# A nanobody against a Kineococcus acetyltransferase

The target is a GNAT family acetyltransferase from Kineococcus. The nanobody's site is a largely helical surface, where a small hydrophobic patch adjoins a cluster of arginines, with acidic residues on nearby strands.

Target sequence: MIVRAMAPGDALAVAEFQTRTWDECYADLVPRAYLDAQRVPERFARWSRTLRTGARGCALAEVGGVVVGAVSWVPGELKSLYVAAGHRGSGVADRLLEHAIGTSSSTLWVFRDNARARRFYARHRFSVVDGSERVDAGTGVPEVQMSRP

Starting nanobody: QVQLQESGGGLEQAGDSLRLSCAASGLSFSGADYGWFRQAPGKEREFVAYIESDDSNTYYTNSVKGRFTISRDNAKNTVYLQMNSLKPEDTAVYYCARFDFFSGSRDEEVYVYWGQGTQVTVSS

Co-folded model of the target and the binder:
């Protein structure tokens, strides 16, 4: 397994990875209408813009040249972390999180009902911020903020 | 109310050139990104080329690099795909796409508008 910074040329492969992973892992967490509206073209455009502008730190994990994980962040905030269903529990998420933010203080937003993700972040010393619940504008799904000192 | 109308498709021979046009209406042209996708029979729609609104940076799938060129004419509200050195493998319906970005709570949200497509057929 290799963890490396993304380059603009990775945008298509990462978009394809994210689309498959959301279909596999988020079907019970977000509305079907959201999944149907967010396909490879939409995700490709977003990754391309992010990578082009340098708006976030971005890294990926690959096994045998296949993308199995992706992470993005800004100073003080983890923005996204996705791992392929077949690689969950294999240390990919841990490696990506360490690459992105190491042991630094950080915040993140996670879907309220994503128990797996919340347990993962708790193992990395994140706790739910009391009173933080909001609705994610894109999905319409409740989310909570977590933080670690 | 965004409308994208592709034109310029047709039957060509391998090695020929063809230029596709995509006329855009309904919203401001110059502020959006545009792209071309294609769908061959029995296959999923695939990315071909993309052009940004601001810097006119362009991106291509590997199989068309050096042969295809995307461009835009903001005065004519039109996006072009110049296709040189055509191959039978380029046979597909070609779709113009417009990409709008707007704020979301977690990420930017993207909406894609699609044209109706224009057929390109390349015979050997």
């Amino acid at each position: 397994m290799i963890v490396r910074a993304m380059a603009p040329g990775d945008a298509l492969a990462v978009a394809e990875f994210q689309t498959r992973t959301w279909d596999e892992c988020y079907a019970d967490l977000v509305p079907r209408a959201y999944l149907d509206a967010q396909r490879v073209p939409e995700r490709f455009a977003r990754w391309s813009r992010t990578l082009r502008t340098g708006a976030r730190g971005c890294a990926l994990a690959e096994v045998g040249g296949v993308v199995v994980g992706a992470v993005s962040w800004v100073p003080g905030e983890l923005k996204s972390l996705y791992v392929a269903a077949g690689h969950r529990g294999s240390g990919v998420a841990d490696r990506l999180l360490e690459h992105a933010i190491g042991t630094s203080s950080s915040t993140l937003w996670v879907f309220r009902d994503n128990a797996r993700a919340r347990r993962f972040y708790a193992r990395h010393r994140f706790s739910v911020v009391d009173g933080s619940e909001r609705v994610d504008a894109g999905t319409g799904v409740p989310e909570v903020q977590m933080s670690r000192p | 109310q965004v409308q994208l109308q592709e034109s310029g498709g047709g039957l060509e021979q391998a090695g020929d050139s063809l230029r596709l046009s995509c006329a855009a209406s309904g919203l401001s042209f110059s502020g959006a990104d545009y792209g071309w996708f294609r769908q061959a029979p029995g296959k999923e729609r695939e990315f071909v080329a993309y052009i940004e609104s601001d810097d006119s940076n362009t991106y291509y799938t590997n199989s068309v690099k050096g042969r295809f060129t995307i461009s835009r004419d903001n005065a004519k509200n039109t996006v072009y795909l110049q296709m040189n050195s055509l191959k039978p493998e380029d046979t597909a319906v070609y779709y113009c796409a417009r990409f709008d970005f707007f704020s979301g709570s977690r990420d930017e949200e993207v909406y894609v508008y699609w044209g109706q497509g224009t057929q390109v057929t390349v015979s050997s």

All structures and binding effects described here are computed predictions, and none is an experimental measurement. Residues are numbered sequentially along each chain, not by an antibody scheme.

Initially, binder F37, F47, Y50, F99 and W114 cover the patch formed by target L12, P41, F44 and A45. The binder's E52, D107 and E108 form salt bridges with target R52, R56 and R49, respectively.

## CDR3 and CDR2 around the helix

The first step changes two CDR3 residues, E to L at position 109 and V to N at position 112. Binder E109 only grazes target R46 and G138, while V112 rests against target E42. The prediction flags a possible affinity loss, and the starting design remains the running best. L109 meets target G138 and N112 hydrogen bonds to target E42, so the contacts do not explain the decline.

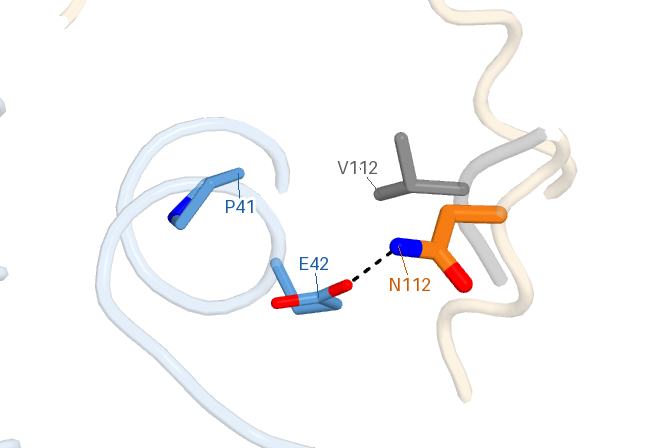
V to N at position 112 beside target P41 and E42, with the old side chain gray, the new one orange and target residues blue. These views use one predicted model apiece and draw its polar contacts as dashes; the description keeps to bonds found in a majority of the models.

In CDR2, Y to F at position 50 accompanies Y to V at position 59. Binder Y50 lies against target F44, while Y59 has no lasting contact. With these changes, binding should persist about unchanged, and neither is kept. Both new residues touch target F44, and F50 also reaches target S48, suggesting that neither hydroxyl is essential in this design.

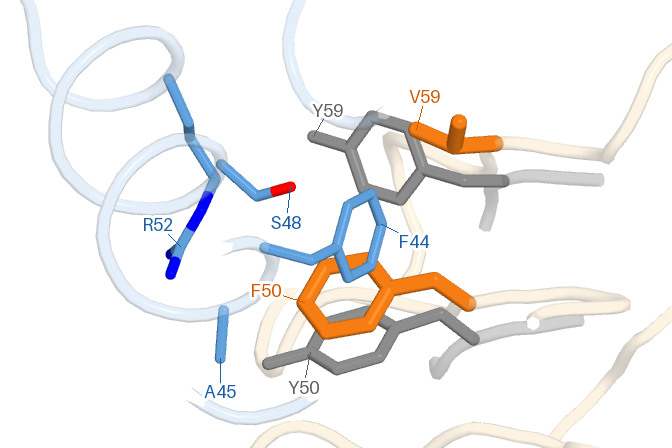
Y to F at position 50 and Y to V at position 59, near target F44 and S48.

Next come E to T at position 52 and R to K at position 106. Binder E52 pairs with target R52, while R106 pairs with target E143 and hydrogen bonds to target R56 and W109. The predicted interaction becomes stronger, making this the running best. T52 touches target R52 without a salt bridge. K106 gives up the hydrogen bonds but bridges both target D136 and E143, which may outweigh the like charge of nearby target R134. Either change could be responsible.

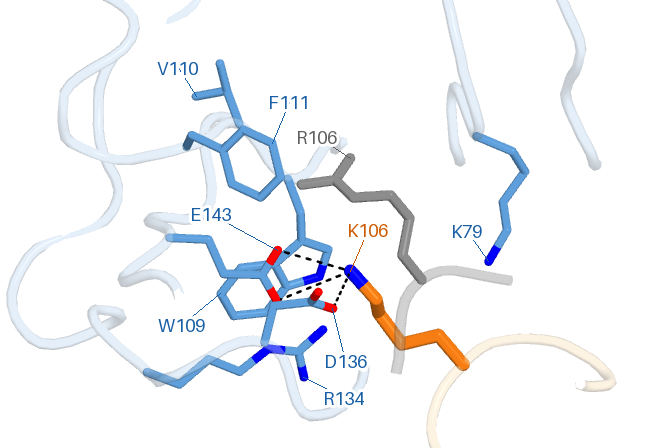
R to K at position 106, among target W109, R134, D136 and E143.

## The hydrophobic patch

Y to F at position 50 now comes with F to W at position 99. Binder Y50 contacts target F44, and F99 covers target P41 and A45. The result is expected to be a far inferior binder and is discarded. F50 retains its contact, while W99 still touches target A45 but trades packing against target P41 for a hydrogen bond to its backbone. Since F50 is tolerated earlier, the bulky indole is the likelier cause.

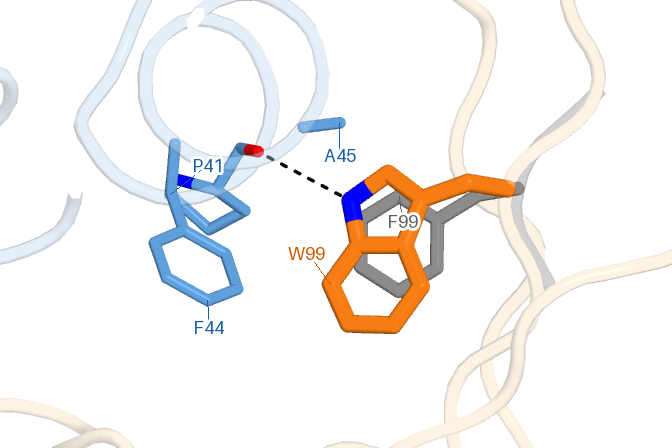
F to W at position 99, beside target P41, F44 and A45.

The following step makes Y to S at position 50 and E to D at position 109, replacing residues that lean on target F44 and brush target R46, respectively. The model signals a possible loss of affinity, so the running best stands. S50 still reaches target F44, D109 has no stable partner, and binder V112 gains target P41, but K106 loses its bridge to target D136. That loss, or serine's smaller surface, may account for the result.

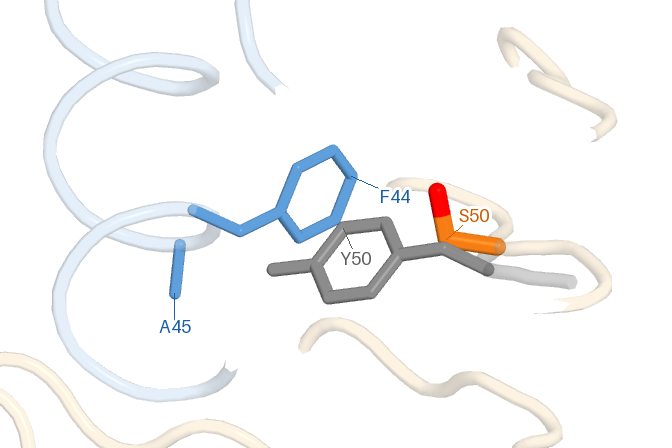
Y to S at position 50, beside target F44 and A45.

## CDR3 at the target's strands

K to D at position 106 is combined with V to Y at position 112. The lysine bridges target D136 and E143, and the valine touches target E42. Binding is predicted to weaken sharply, and the pair is dropped. The binder cannot be placed reliably, so its new contacts are unknown, although repulsion between aspartate and the target's acids is plausible.

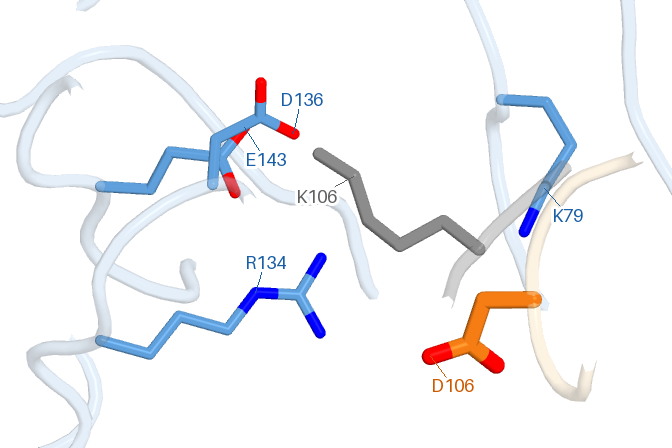
K to D at position 106, with target K79, R134, D136 and E143.

Another step introduces Y to W at position 59 and K to Y at position 106. Binder Y59 at this stage touches target P8 and F44, while K106 holds the target's acidic pair. Relative to the running best, the modelled interaction is much weaker, and neither change is retained. W59 shifts to target R52, and Y106 lies against target W109 and R134. Aromatic packing apparently fails to replace the salt bridges, though the tryptophan may share the blame.

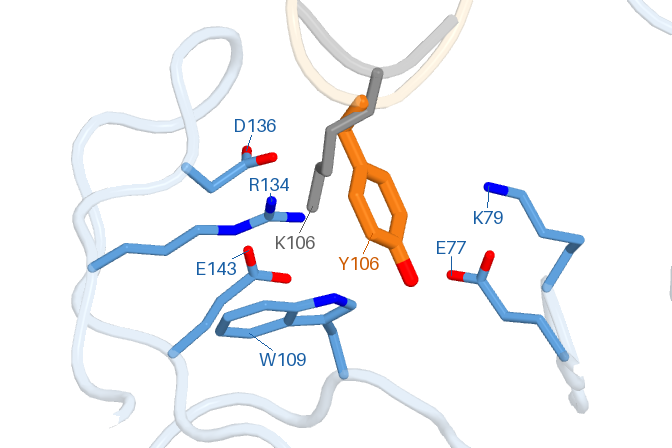
K to Y at position 106, among target W109, R134, D136 and E143.

K to D at position 106 returns with V to N at position 112, again replacing the partners of target D136, E143 and E42. This is predicted to be a much poorer binder and is set aside. N112 hydrogen bonds to target E42. D106 makes a backbone hydrogen bond to target R56 but sits near the like charge of target E77, and binder D107 loses its bridge to target R56. Both aspartate variants suggest that negative charge is unwelcome here.

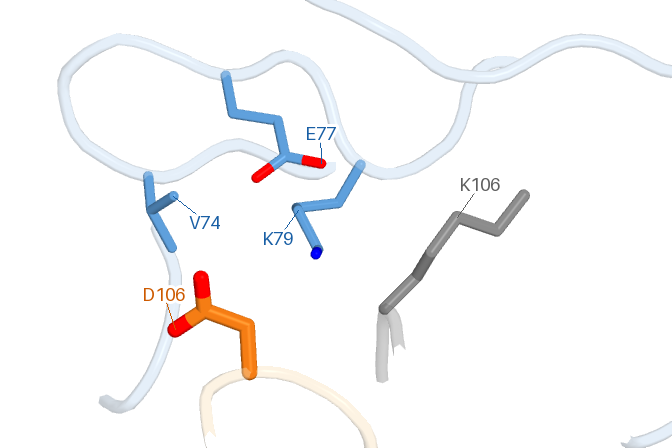
K to D at position 106 near target V74, E77 and K79, with the old binder laid onto the new pose.

## Along the helix face

The next changes are Y to I at position 50 and F to D at position 99, where aromatic rings cover target F44, P41 and A45. The computation flags a possible large loss of affinity, and both are rejected. No dependable pose emerges, but placing a carboxylate against a nonpolar patch would probably carry a heavy desolvation cost.

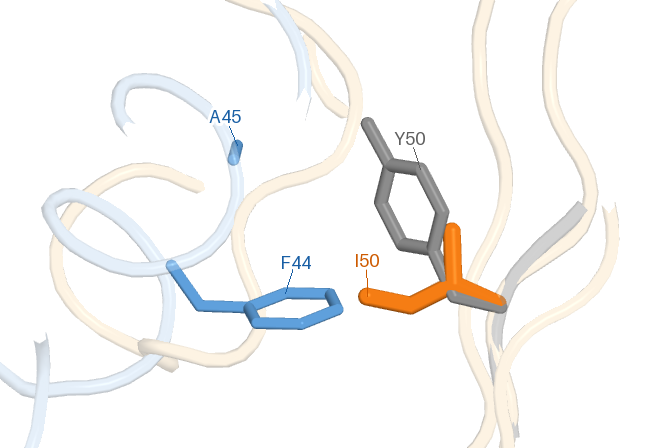
Y to I at position 50 near target F44 and A45, with the variant laid onto the earlier design's pose.

T to S at position 52 and N to I at position 57 alter CDR2 residues that both rest on target R52. Once they are applied, binding is expected to weaken, so T52 and N57 stay. Both replacements still touch the same arginine, and the contacts offer no clear explanation.

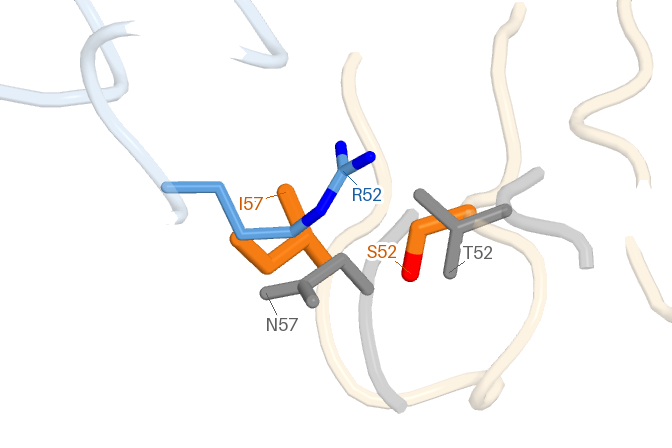
N to I at position 57 and T to S at position 52, beside target R52.

## The arginine cluster and its neighbours

K to M at position 106 and D to E at position 107 replace the salt bridge partners of target D136 and E143 and of target R56, respectively. The computed interaction is far weaker than that of the running best, which stands. M106 lies against target W109 and R134, and E107 pairs with target R46 instead. Methionine resembles lysine in shape, so the missing charge is a likely cause, though the redirected acid may also matter.

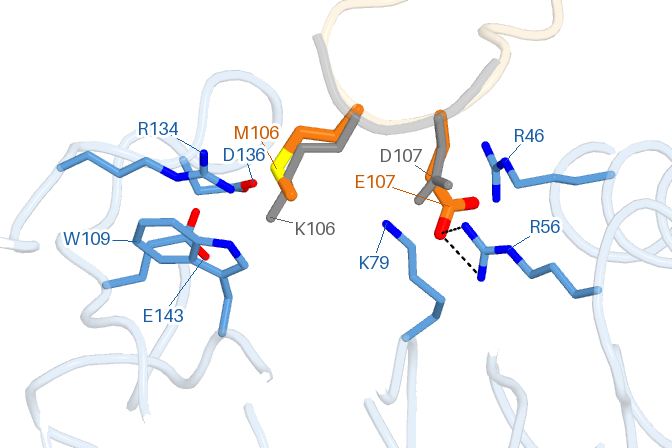
K to M at position 106 and D to E at position 107, with target R46, R56, D136 and E143.

F to V at position 101 is then paired with E to Y at position 108. Binder F101 touches target A45 and R49, while E108 bridges target R49 and hydrogen bonds through its backbone to target R46. The design is predicted to be a superior binder and becomes the running best. V101 touches target R49. Y108 keeps the backbone bond, spreads over target R49 and T50, and hydrogen bonds to target T53. Elsewhere, binder D33 takes up a bridge to target R49, Y59 leaves target P8 and bonds to target S48, and the K106 backbone bonds to target R56. The gain may come from this wider rearrangement, and neither change is isolated.

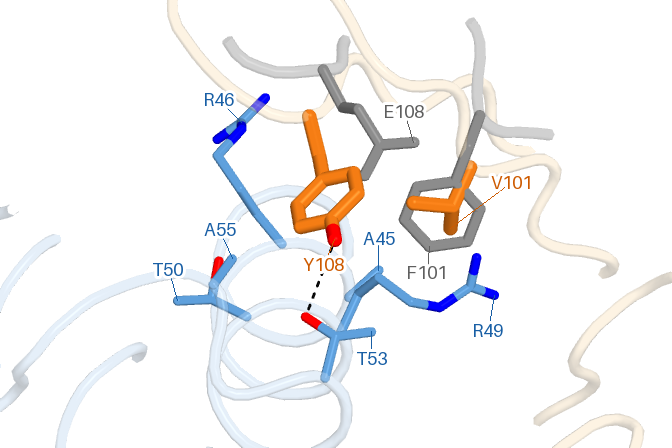
E to Y at position 108 and F to V at position 101, with target A45, R49, T50 and T53.

From this design come Y to L at position 59 and V to F at position 101. Binder Y59 engages target F44 and S48, and V101 meets target R49. The prediction points to a possible steep fall in affinity, and neither is adopted. L59 keeps target F44 but cannot bond to target S48. F101 regains target A45, while binder Y108 loses target T50 and T53, suggesting that the larger ring may displace the tyrosine.

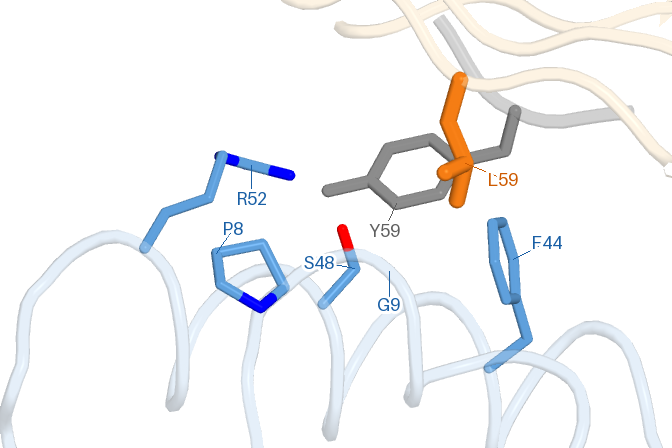
Y to L at position 59, near target P8, F44 and S48.

Y to F at position 50 is next joined by K to R at position 106, altering the residues facing target F44 and the acidic pair. Predicted binding weakens greatly, leaving the running best in place. F50 still meets target F44, and R106 keeps the salt bridges but presses against target W109 and the positively charged R134. Binder Y59 loses target F44 and S48. Positive charge alone therefore seems insufficient, though the cost could arise in CDR2.

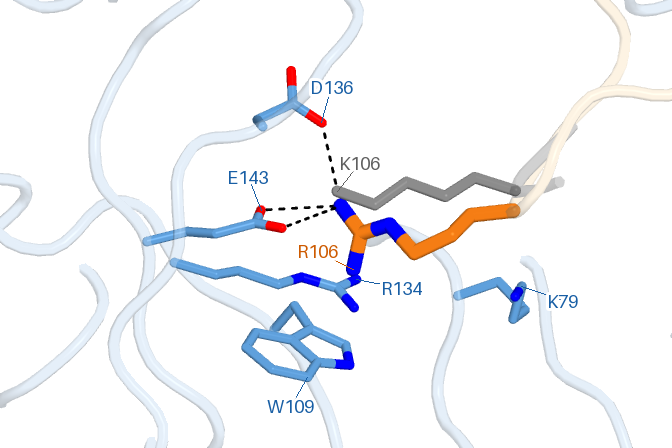
K to R at position 106, among target W109, R134, D136 and E143.

Y to N at position 50 accompanies D to T at position 107. Binder Y50 touches target F44, while D107 touches target R46 and bridges target R56. The changes make the modelled interaction much weaker and are discarded. N50 and T107 stay against target F44 and R46, respectively, but the salt bridge disappears, as does the bond from binder Y59 to target S48. Both losses probably contribute.

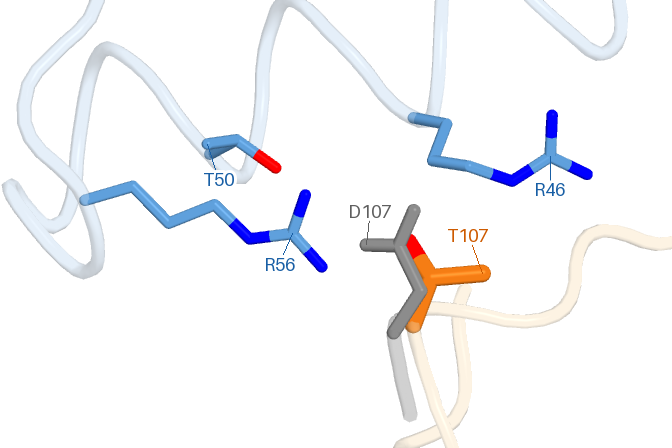
D to T at position 107, with target R46, T50 and R56.

## CDR1 and the adjoining loops

D to N at position 33 is tried with Y to R at position 50. Binder D33 now bridges target R49 and R52, and Y50 adjoins target F44. The variant is expected to be a far weaker binder and is not kept. Its placement is too uncertain to read contacts, but removing an acid and adding a base plausibly disfavors an arginine-rich surface.

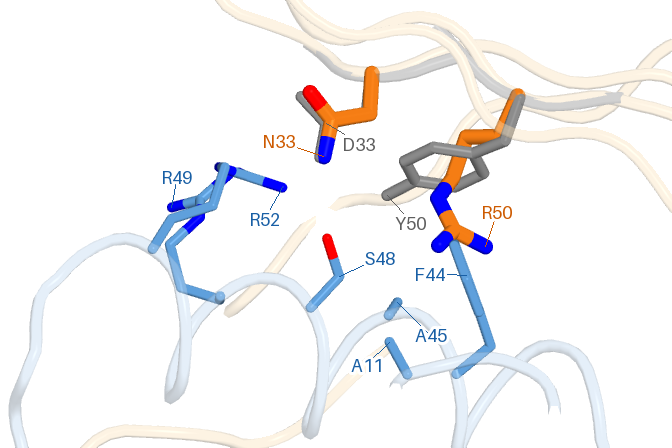
Y to R at position 50 and D to N at position 33 near target F44, R49 and R52, with the variant laid onto the earlier design's pose.

D to E at position 33 comes with S to P at position 103. The aspartate pairs with target R49 and R52, while the serine has no persistent target contact. The model flags a possible affinity gain, and both changes enter the running best. E33 keeps the same bridges and P103 makes no lasting contact, so the contacts leave the gain unexplained. Longer reach from glutamate or a stiffer CDR3 might contribute.

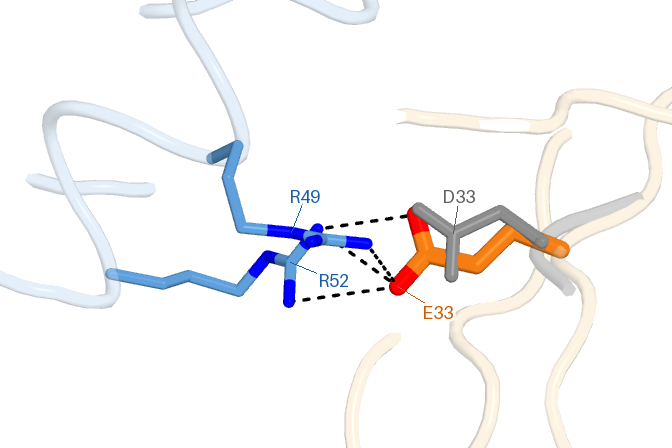
D to E at position 33, beside target R49 and R52.

Y to N at position 59 and D to L at position 107 replace the partners of target F44 and S48 and of target R56, respectively. Binding is expected to weaken substantially, and the pair is rejected. N59 only skims target P8, G9 and F44. L107 nestles against target T50, A55 and R56 without a salt bridge, and binder K106 loses its bridge to target E143. The added nonpolar contact seemingly cannot repay these losses.

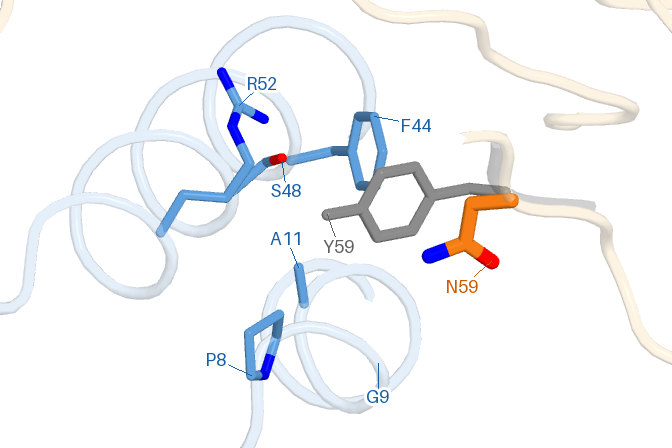
Y to N at position 59, near target P8, G9, F44 and S48.

## The whole interface

The best design carries E33, T52, V101, P103, K106 and Y108. It is predicted to bind far better than the starting nanobody, and its interface is modelled with confidence.

Final nanobody: QVQLQESGGGLEQAGDSLRLSCAASGLSFSGAEYGWFRQAPGKEREFVAYITSDDSNTYYTNSVKGRFTISRDNAKNTVYLQMNSLKPEDTAVYYCARFDVFPGSKDYEVYVYWGQGTQVTVSS

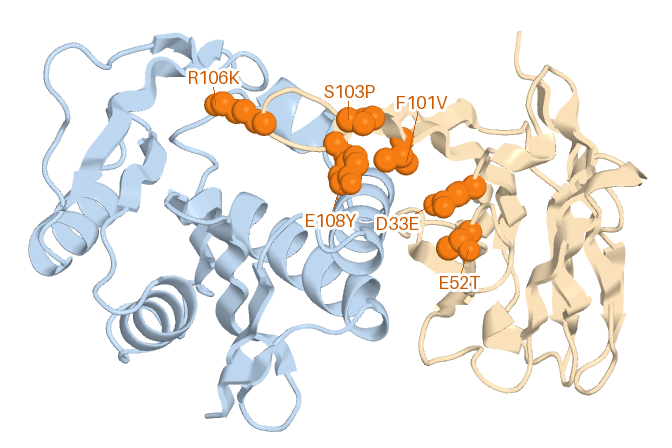
The final complex, with the target pale blue, the binder pale orange and side chains that differ from the start shown as orange spheres.

The predictions favor an aromatic core surrounded by matched charges, though paired changes make each positional preference an inference. Binder Y50 and F99 cover the target's hydrophobic patch alongside the unvaried F37, F47 and W114. Tyrosines at binder positions 59 and 108 combine packing with hydrogen bonds to target S48 and T53, and the latter seems best accompanied by a small residue at 101.

Around this core, the predictions favor glutamate at binder position 33 for target R49 and R52, aspartate at 107 for target R56, and lysine at 106 for target D136 and E143, with binder T52 and N57 against target R52. They argue against charged or smaller residues at binder positions 50 and 99, extra bulk at 99, acidic or neutral residues at 106, and trading the salt bridges of 106 and 107 for nonpolar contact.